Researcher: The target is a GCN5-related N-acetyltransferase from Methanofollis: MATVIRPYRDDDFETVMAIERGEDGSDYQSAVFVRQAGVLFPQTFFVLEHEGTAAGFTVGGGVQGDGGRAWVLRLKVRADLRGRGFGRLLLSCLLDALHDRGVAEVLLSVSPQNLPAVRLYESSGFGVAVKEEGYFGEGEDRLLMRLPPG

The starting binder is this nanobody, numbered sequentially along its chain: QVQLQESGGGLVQAGGSLRLSCAASERTDGIPDVGWFRQAPGREREFLAQINWRRGYTYYAESVKDRTTISRDNAKNTVYLEMNNLNADDTGIYFCAALFRPRSNPRVFRMYWGQGTQVTVSS

Modelled complex:
Amino acid sequence: MATVIRPYRDDDFETVMAIERGEDGSDYQSAVFVRQAGVLFPQTFFVLEHEGTAAGFTVGGGVQGDGGRAWVLRLKVRADLRGRGFGRLLLSCLLDALHDRGVAEVLLSVSPQNLPAVRLYESSGFGVAVKEEGYFGEGEDRLLMRLPPG
Amino acid sequence: QVQLQESGGGLVQAGGSLRLSCAASERTDGIPDVGWFRQAPGREREFLAQINWRRGYTYYAESVKDRTTISRDNAKNTVYLEMNNLNADDTGIYFCAALFRPRSNPRVFRMYWGQGTQVTVSS
């Protein structure tokens, strides 16, 4: 049973785009994000392979002009493979890579309704910094969570 | 390369407890998460728990979180799994696995597995 986390490659596009899109997402918006992330964040874009196929991915991005701060932009696992610890593995690898690049503080936003993700982030040392009503528009409340300098 | 050795398996009475050990052959001070998995006969390998080696943060599968504890002893390069209130459904081979970044290619993280240890729960 082989599990590897490695940098995103261009030939992962179709599989990663499908994971980004999920059941309800836009093909176009998902493709745009994955293509741009591959160009913009090559050092902090990882794919988890499980038994030869992509099972999930994560993307981090540094704050321009502030080398000590970054965001987790994406952390997604294929729906049929959730609950196997893959999200935690991806997050651990991203945080390690961000640390190696000099990042001290990591931030993210997550729906308060996404309880599994909130628990994952809390168990990884993130705490809720602020709750923002309508952060991405009407009905899109978010917890802004923060991993402080270690 | 890292090698993992499980121990502590065997026959356990229903309602009892198990304590498994996973010893790593080298220090994992980087980023290795160590996890425990199990495989019942005829079933896929099931995630149970994981711990971040350096920081000690833990994460548990929902199905076992109320009776399971993962812990570590960094001085001994060892991770432990304790599980209480065992029943026949807990019978299987228990594996530890570590996510490790090889020095030769620090951008790749590989999962290494132990050989497994058999746990059999009798009534």

Modeller: All structures and outcomes here are computed predictions, not measurements.

Researcher: What happens with glycine 30 to arginine in the binder's CDR1 and valine 108 to isoleucine in CDR3? Gly30 grazes target Asp96, and Val108 brushes the target strand from Val4 to Pro7.

Modeller: The pair is expected to help and becomes the baseline. Arg30 finds no lasting contact, Ile108 still skims the strand, and binder Arg54 now meets target His99. These contacts don't show which edit matters.

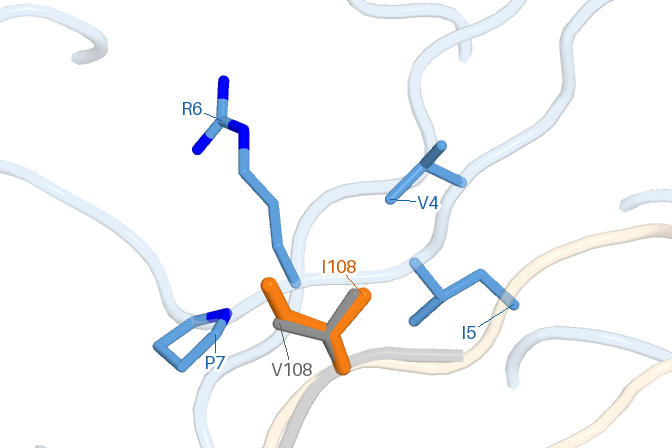
Valine 108 to isoleucine beside target Val4 to Pro7, with the old side chain gray, the new one orange and the target blue. Each close-up shows one of several predicted models, with close polar atoms joined by dashes; some don't hold up in repeat predictions, and the text doesn't count them.

Researcher: How about arginine 54 to phenylalanine and tyrosine 57 to proline, both in CDR2? Arg54 forms a salt bridge with target Asp96 and touches His99, while Tyr57 rests against target Ser124 and Gly125.

Modeller: Predicted affinity is lower, so both are dropped. Neither new residue holds a contact, and the binder shifts on the target. Phenylalanine cannot pair with an acid and proline constrains the backbone, so either could be responsible.

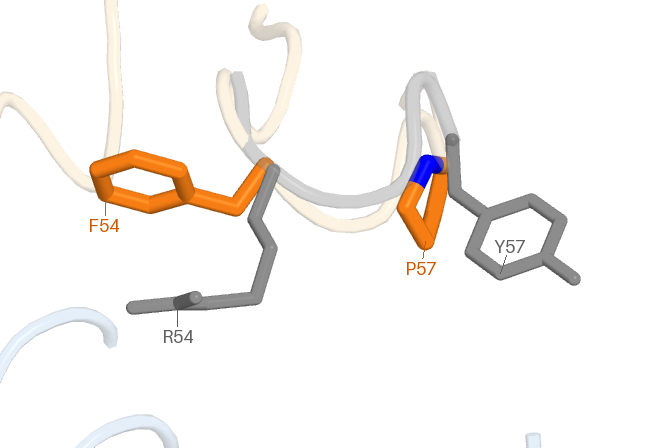
Tyrosine 57 to proline and arginine 54 to phenylalanine, with the old binder overlaid on the new pose and no target residue near enough to draw.

Researcher: And tyrosine 57 to tryptophan alone, at that same contact with target Ser124 and Gly125?

Modeller: It is predicted to be harmless but no improvement, and the baseline stands. Trp57 keeps both neighbours and reaches target Leu147, while binder Arg55 loses its hold on Leu147 and Pro148. The larger ring may just trade one contact for another.

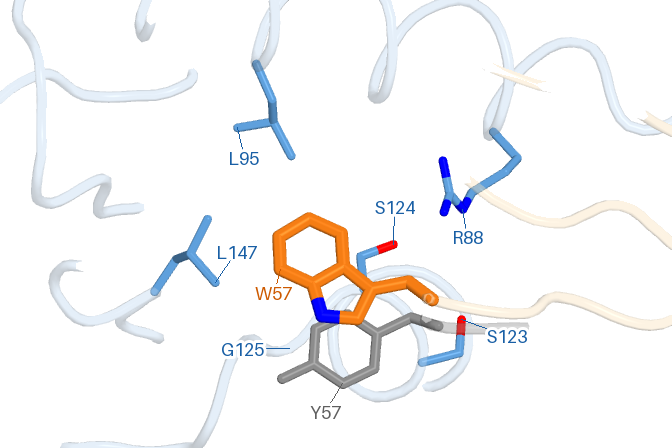
Tyrosine 57 to tryptophan near target Ser124, Gly125 and Leu147.

Researcher: Take arginine 54 to lysine with phenylalanine 109 to aspartate. Arg54 pairs with target Asp96. Phe109, in CDR3, makes a backbone hydrogen bond to target Ile5 and nestles among Ile5, Phe46, Cys93 and Asp96.

Modeller: This variant is predicted to bind far worse and is discarded. It has no reliable placement on the target, so new contacts can't be read. Lysine preserves the charge, whereas aspartate would put an acid in a largely hydrophobic pocket beside another acid. That makes Asp109 the likelier cause, though the edits aren't separated.

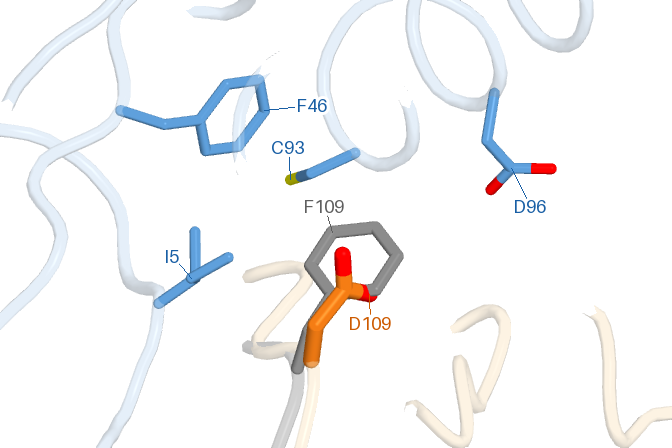
Phenylalanine 109 to aspartate, with target Ile5, Phe46, Cys93 and Asp96.

Researcher: What about arginine 55 to tryptophan with phenylalanine 109 to tyrosine? Arg55, in CDR2, lies along target Leu147 and hydrogen-bonds to the backbone of Pro148. Phe109 fills the pocket by target Phe46 and Cys93.

Modeller: Predicted affinity is about unchanged, so we keep the baseline. Tyr109 adds a hydrogen bond to target Asp96, though its ring loses touch with Ile5 and Phe46. Trp55 gives up the arginine's contacts and only grazes target Gly150. Gains and losses may be cancelling.

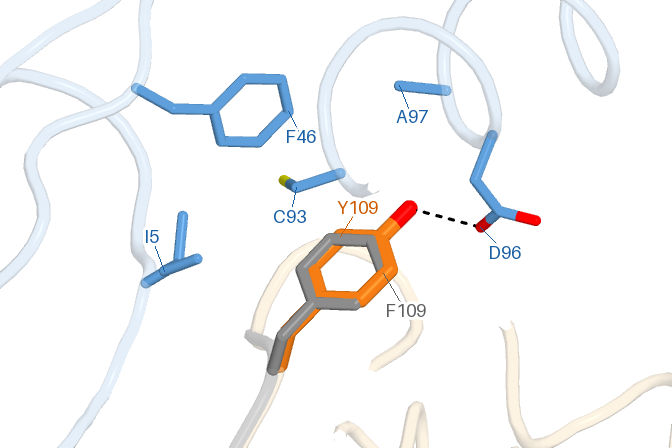
Phenylalanine 109 to tyrosine among target Ile5, Phe46, Cys93 and Asp96.

Researcher: Suppose we combine arginine 54 to asparagine with phenylalanine 109 to valine, changing the salt bridge to target Asp96 and the ring against target Phe46 and Cys93.

Modeller: That is expected to hurt badly, and neither edit stays. No dependable binding arrangement emerges. Asparagine lacks the charge, and valine, although hydrophobic, is probably too small to fill the pocket.

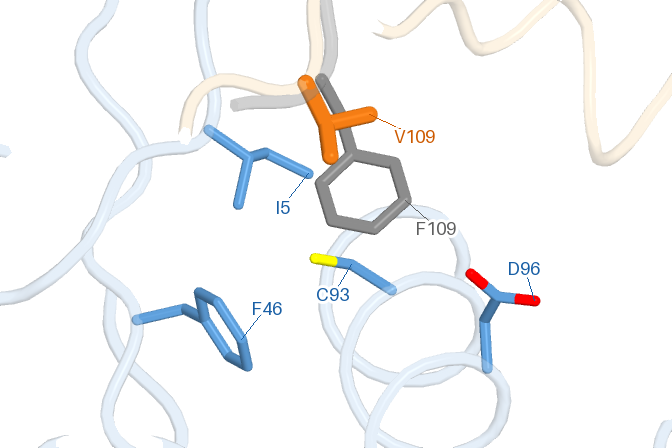
Phenylalanine 109 to valine, with target Ile5, Phe46, Cys93 and Asp96.

Researcher: How does arginine 101 to valine fare with phenylalanine 109 to asparagine? Arg101, in CDR3, forms salt bridges with Asp96 and Asp100 on a target helix, and Phe109 sits against that same helix.

Modeller: Predicted affinity falls steeply, leaving the baseline in place. Again the binder's position is too uncertain to assign contacts. Removing both the charge pairing and the ring plausibly leaves CDR3 with little grip on the helix.

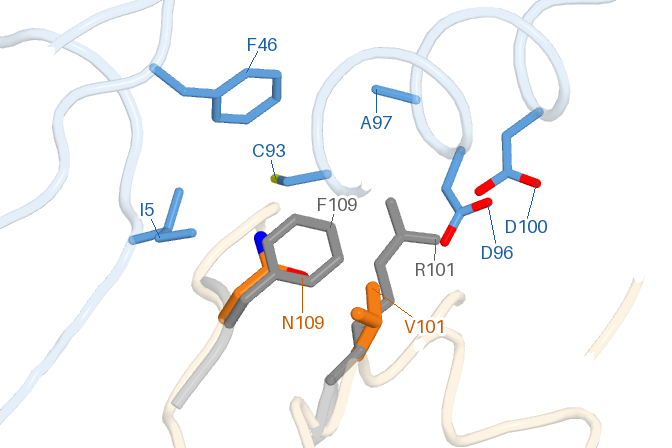
Phenylalanine 109 to asparagine and arginine 101 to valine, near target Phe46, Cys93, Asp96 and Asp100.

Researcher: And tyrosine 59 to leucine? This CDR2 tyrosine leans on target Arg88.

Modeller: The edit is predicted to be harmless, with no gain, and isn't kept. Leu59 also lies against target Arg88, although binder Arg55 loses its hydrogen bond to target Pro148. A nonpolar surface seems sufficient here, aromatic or not.

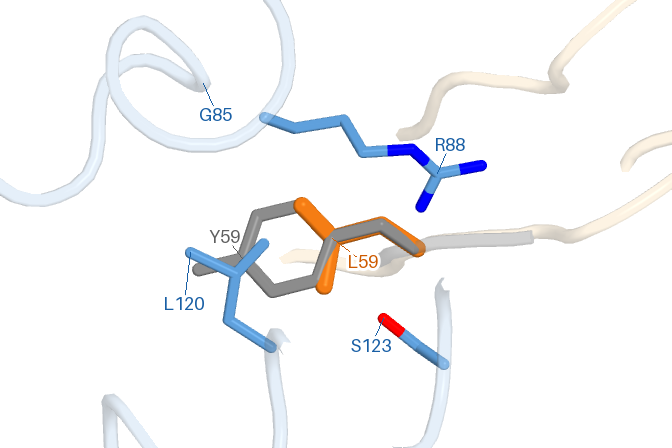
Tyrosine 59 to leucine near target Arg88, Leu120 and Ser123.

Researcher: What of threonine 58 to asparagine with arginine 101 to glutamine? Thr58, in CDR2, just reaches target Ser123, and Arg101 bridges target Asp96 and Asp100.

Modeller: The variant is predicted to bind worse, so it is set aside. Asn58 remains marginal, and Gln101 merely brushes target Asp100. Binder Arg54 also loses its salt bridge, and binder Asp33 ends up near the like-charged target Asp96. Removing a positive charge from this acidic patch is the likely problem, though Asn58 could contribute.

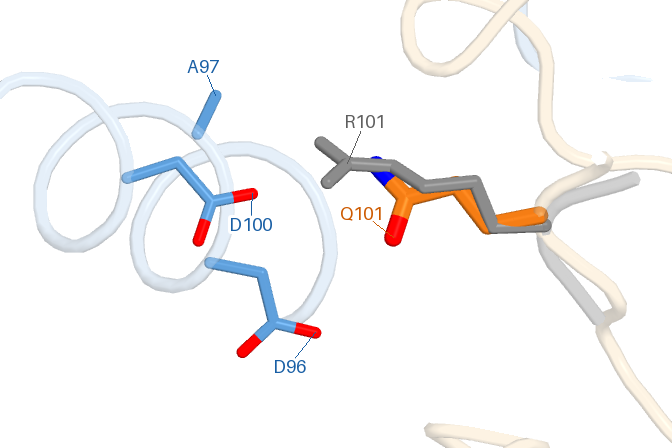
Arginine 101 to glutamine beside target Asp96, Ala97 and Asp100.

Researcher: What does phenylalanine 109 to tyrosine do alone? The phenylalanine contacts target Ile5, Phe46, Cys93 and Asp96.

Modeller: It is predicted to bind far better and becomes the baseline. Tyr109 retains the backbone bond to target Ile5, sits against Phe46, Cys93 and Asp96, and hydrogen-bonds to Asp96. Tyrosine appears to suit a hydrophobic pocket with an acid at its edge, offering a ring for one and a hydroxyl for the other. This also suggests that Trp55 masked the benefit earlier.

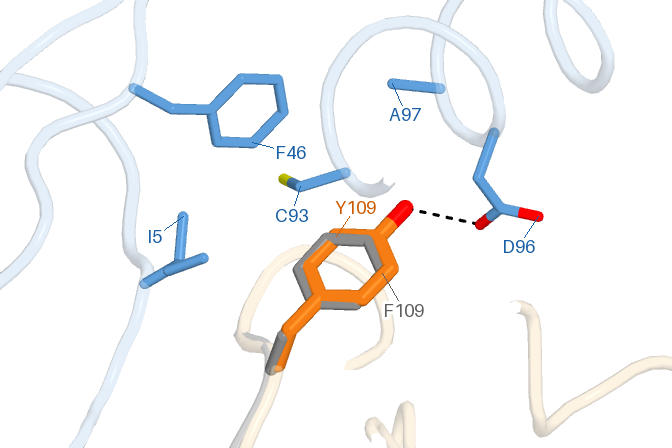
Phenylalanine 109 to tyrosine, with target Ile5, Phe46, Cys93, Asp96 and Ala97.

Researcher: Next door in CDR3, Arg110 lies against target Val4. What about arginine 110 to tryptophan?

Modeller: That is predicted to be harmful, and the arginine stays. Trp110 still touches target Val4, while elsewhere binder Arg54 loses a hydrogen bond to target His99. The local contacts don't explain the decline.

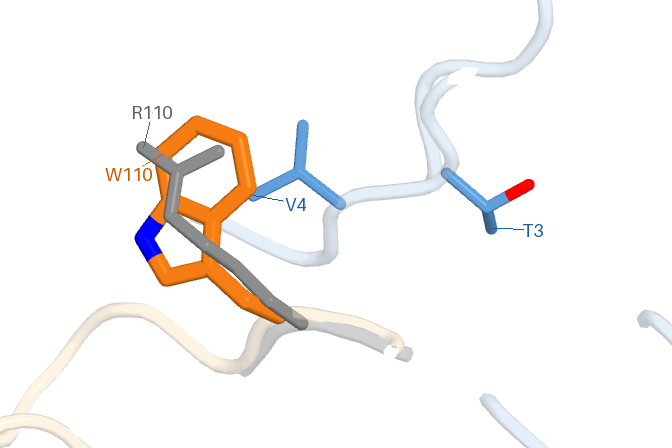
Arginine 110 to tryptophan beside target Thr3 and Val4.

Researcher: Consider arginine 107 to alanine with tyrosine 109 to alanine. Arg107, in CDR3, touches target Pro7 and Gln43 and hydrogen-bonds to the backbone of Pro42. Tyr109 occupies the pocket and bonds to target Asp96.

Modeller: Predicted affinity is much lower, so both are rejected. Ala107 keeps only target Pro7, and Ala109 only the backbone bond to target Ile5. Backbone pairing apparently cannot make up for the two missing side chains, whose separate shares are unknown.

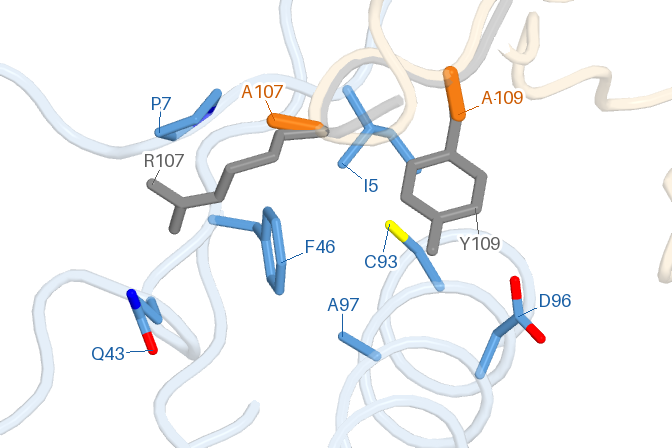
Tyrosine 109 to alanine and arginine 107 to alanine, near target Pro7, Gln43, Phe46 and Asp96.

Researcher: And arginine 55 to serine with arginine 101 to histidine? Arg55 holds target Leu147 and Pro148, while Arg101 pairs with target Asp96 and Asp100.

Modeller: Together they are expected to hurt severely, and the baseline is unchanged. Ser55 makes no lasting contact, His101 only grazes target Asp96, and binder Tyr109 no longer presses against that aspartate. Serine probably lacks the reach, and histidine is both shorter than arginine and mostly uncharged.

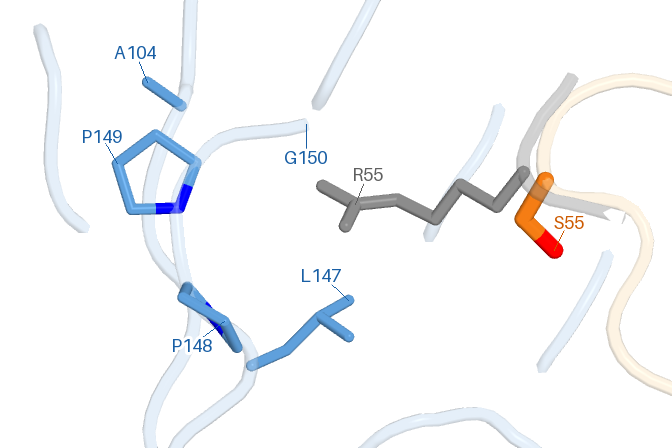
Arginine 55 to serine near target Leu147 to Gly150.

Researcher: How about valine 34 to alanine with tyrosine 57 to glutamine? Val34, in CDR1, has no regular contact with the target, and Tyr57 rests on target Ser124 and Gly125.

Modeller: This pair is predicted to be helpful and is the new baseline. Ala34 stays off the target, Gln57 keeps the tyrosine's neighbours, and binder Asp33 settles against target Ser92. Glutamine may suit that small polar patch, or alanine may let CDR1 adjust; the prediction doesn't distinguish them.

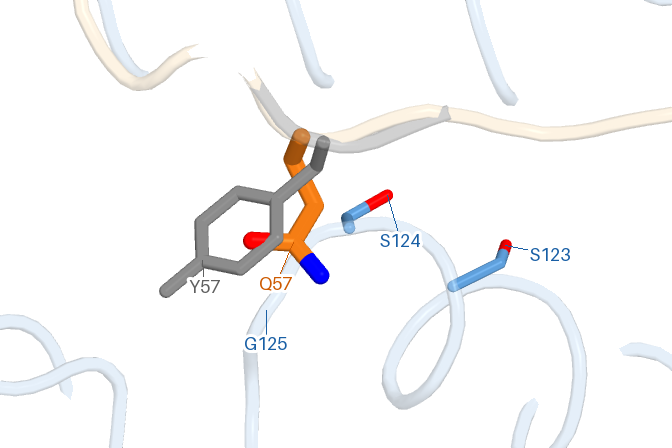
Tyrosine 57 to glutamine beside target Ser123, Ser124 and Gly125.

Researcher: What follows from asparagine 52 to glutamate with glutamine 57 to tyrosine, both in CDR2? Asn52 has no consistent target partner, and Gln57 meets target Ser124 and Gly125.

Modeller: The variant is predicted to bind worse, so neither is adopted. Glu52 only brushes target Arg88, without a salt bridge. Tyr57 keeps the same neighbours and adds a hydrogen bond to Arg88 involving backbone, but binder Arg54 loses its bond to target His99. The added acid, the restored ring or both could be the cause.

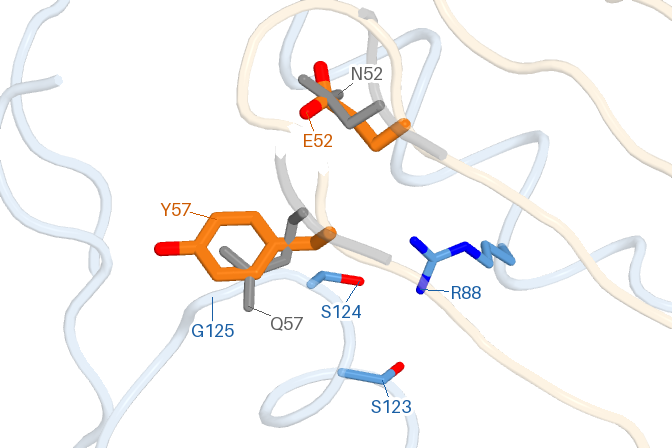
Glutamine 57 to tyrosine and asparagine 52 to glutamate, near target Arg88, Ser124 and Gly125.

Researcher: Which design comes out best overall?

Modeller: The one carrying Arg30, Ala34, Gln57, Ile108 and Tyr109. It is predicted to bind far better than the start, with a confidently modelled interface: QVQLQESGGGLVQAGGSLRLSCAASERTDRIPDAGWFRQAPGREREFLAQINWRRGQTYYAESVKDRTTISRDNAKNTVYLEMNNLNADDTGIYFCAALFRPRSNPRIYRMYWGQGTQVTVSS

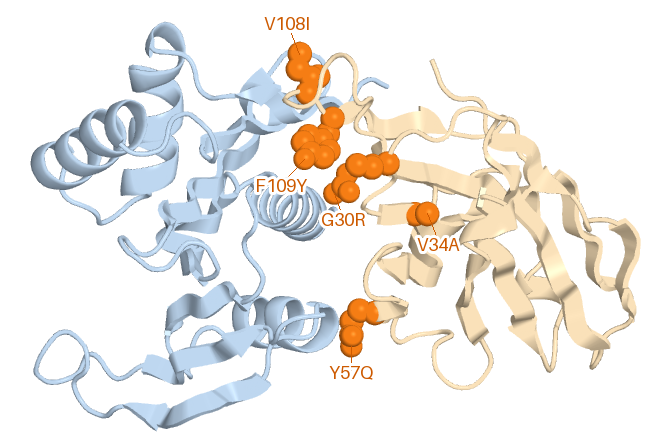
The final complex, with the target pale blue, the binder pale orange and side chains that differ from the start as orange spheres.

Researcher: So what does this target want from a binder?

Modeller: The predictions most clearly favor tyrosine at binder position 109, with its ring against target Phe46 and Cys93 and its hydroxyl at Asp96. Alongside it, binder Tyr109 and Met111 pair backbone to backbone with target Ile5 and Thr3.

They also favor long, positive side chains facing the acidic helix: binder Arg54 at target Asp96, and Arg101 at Asp96 and Asp100. Binder Arg55 and Arg107 reach target loop backbones at Pro148 and Pro42. The evidence for these arginines comes from combined edits, so it is less certain. Binder positions 57 and 59 are more tolerant, with glutamine at 57 in the best design and either tyrosine or leucine at 59.

The predictions argue against small or acidic residues at binder position 109, tryptophan at 110, and giving up the arginines that face the target's aspartates.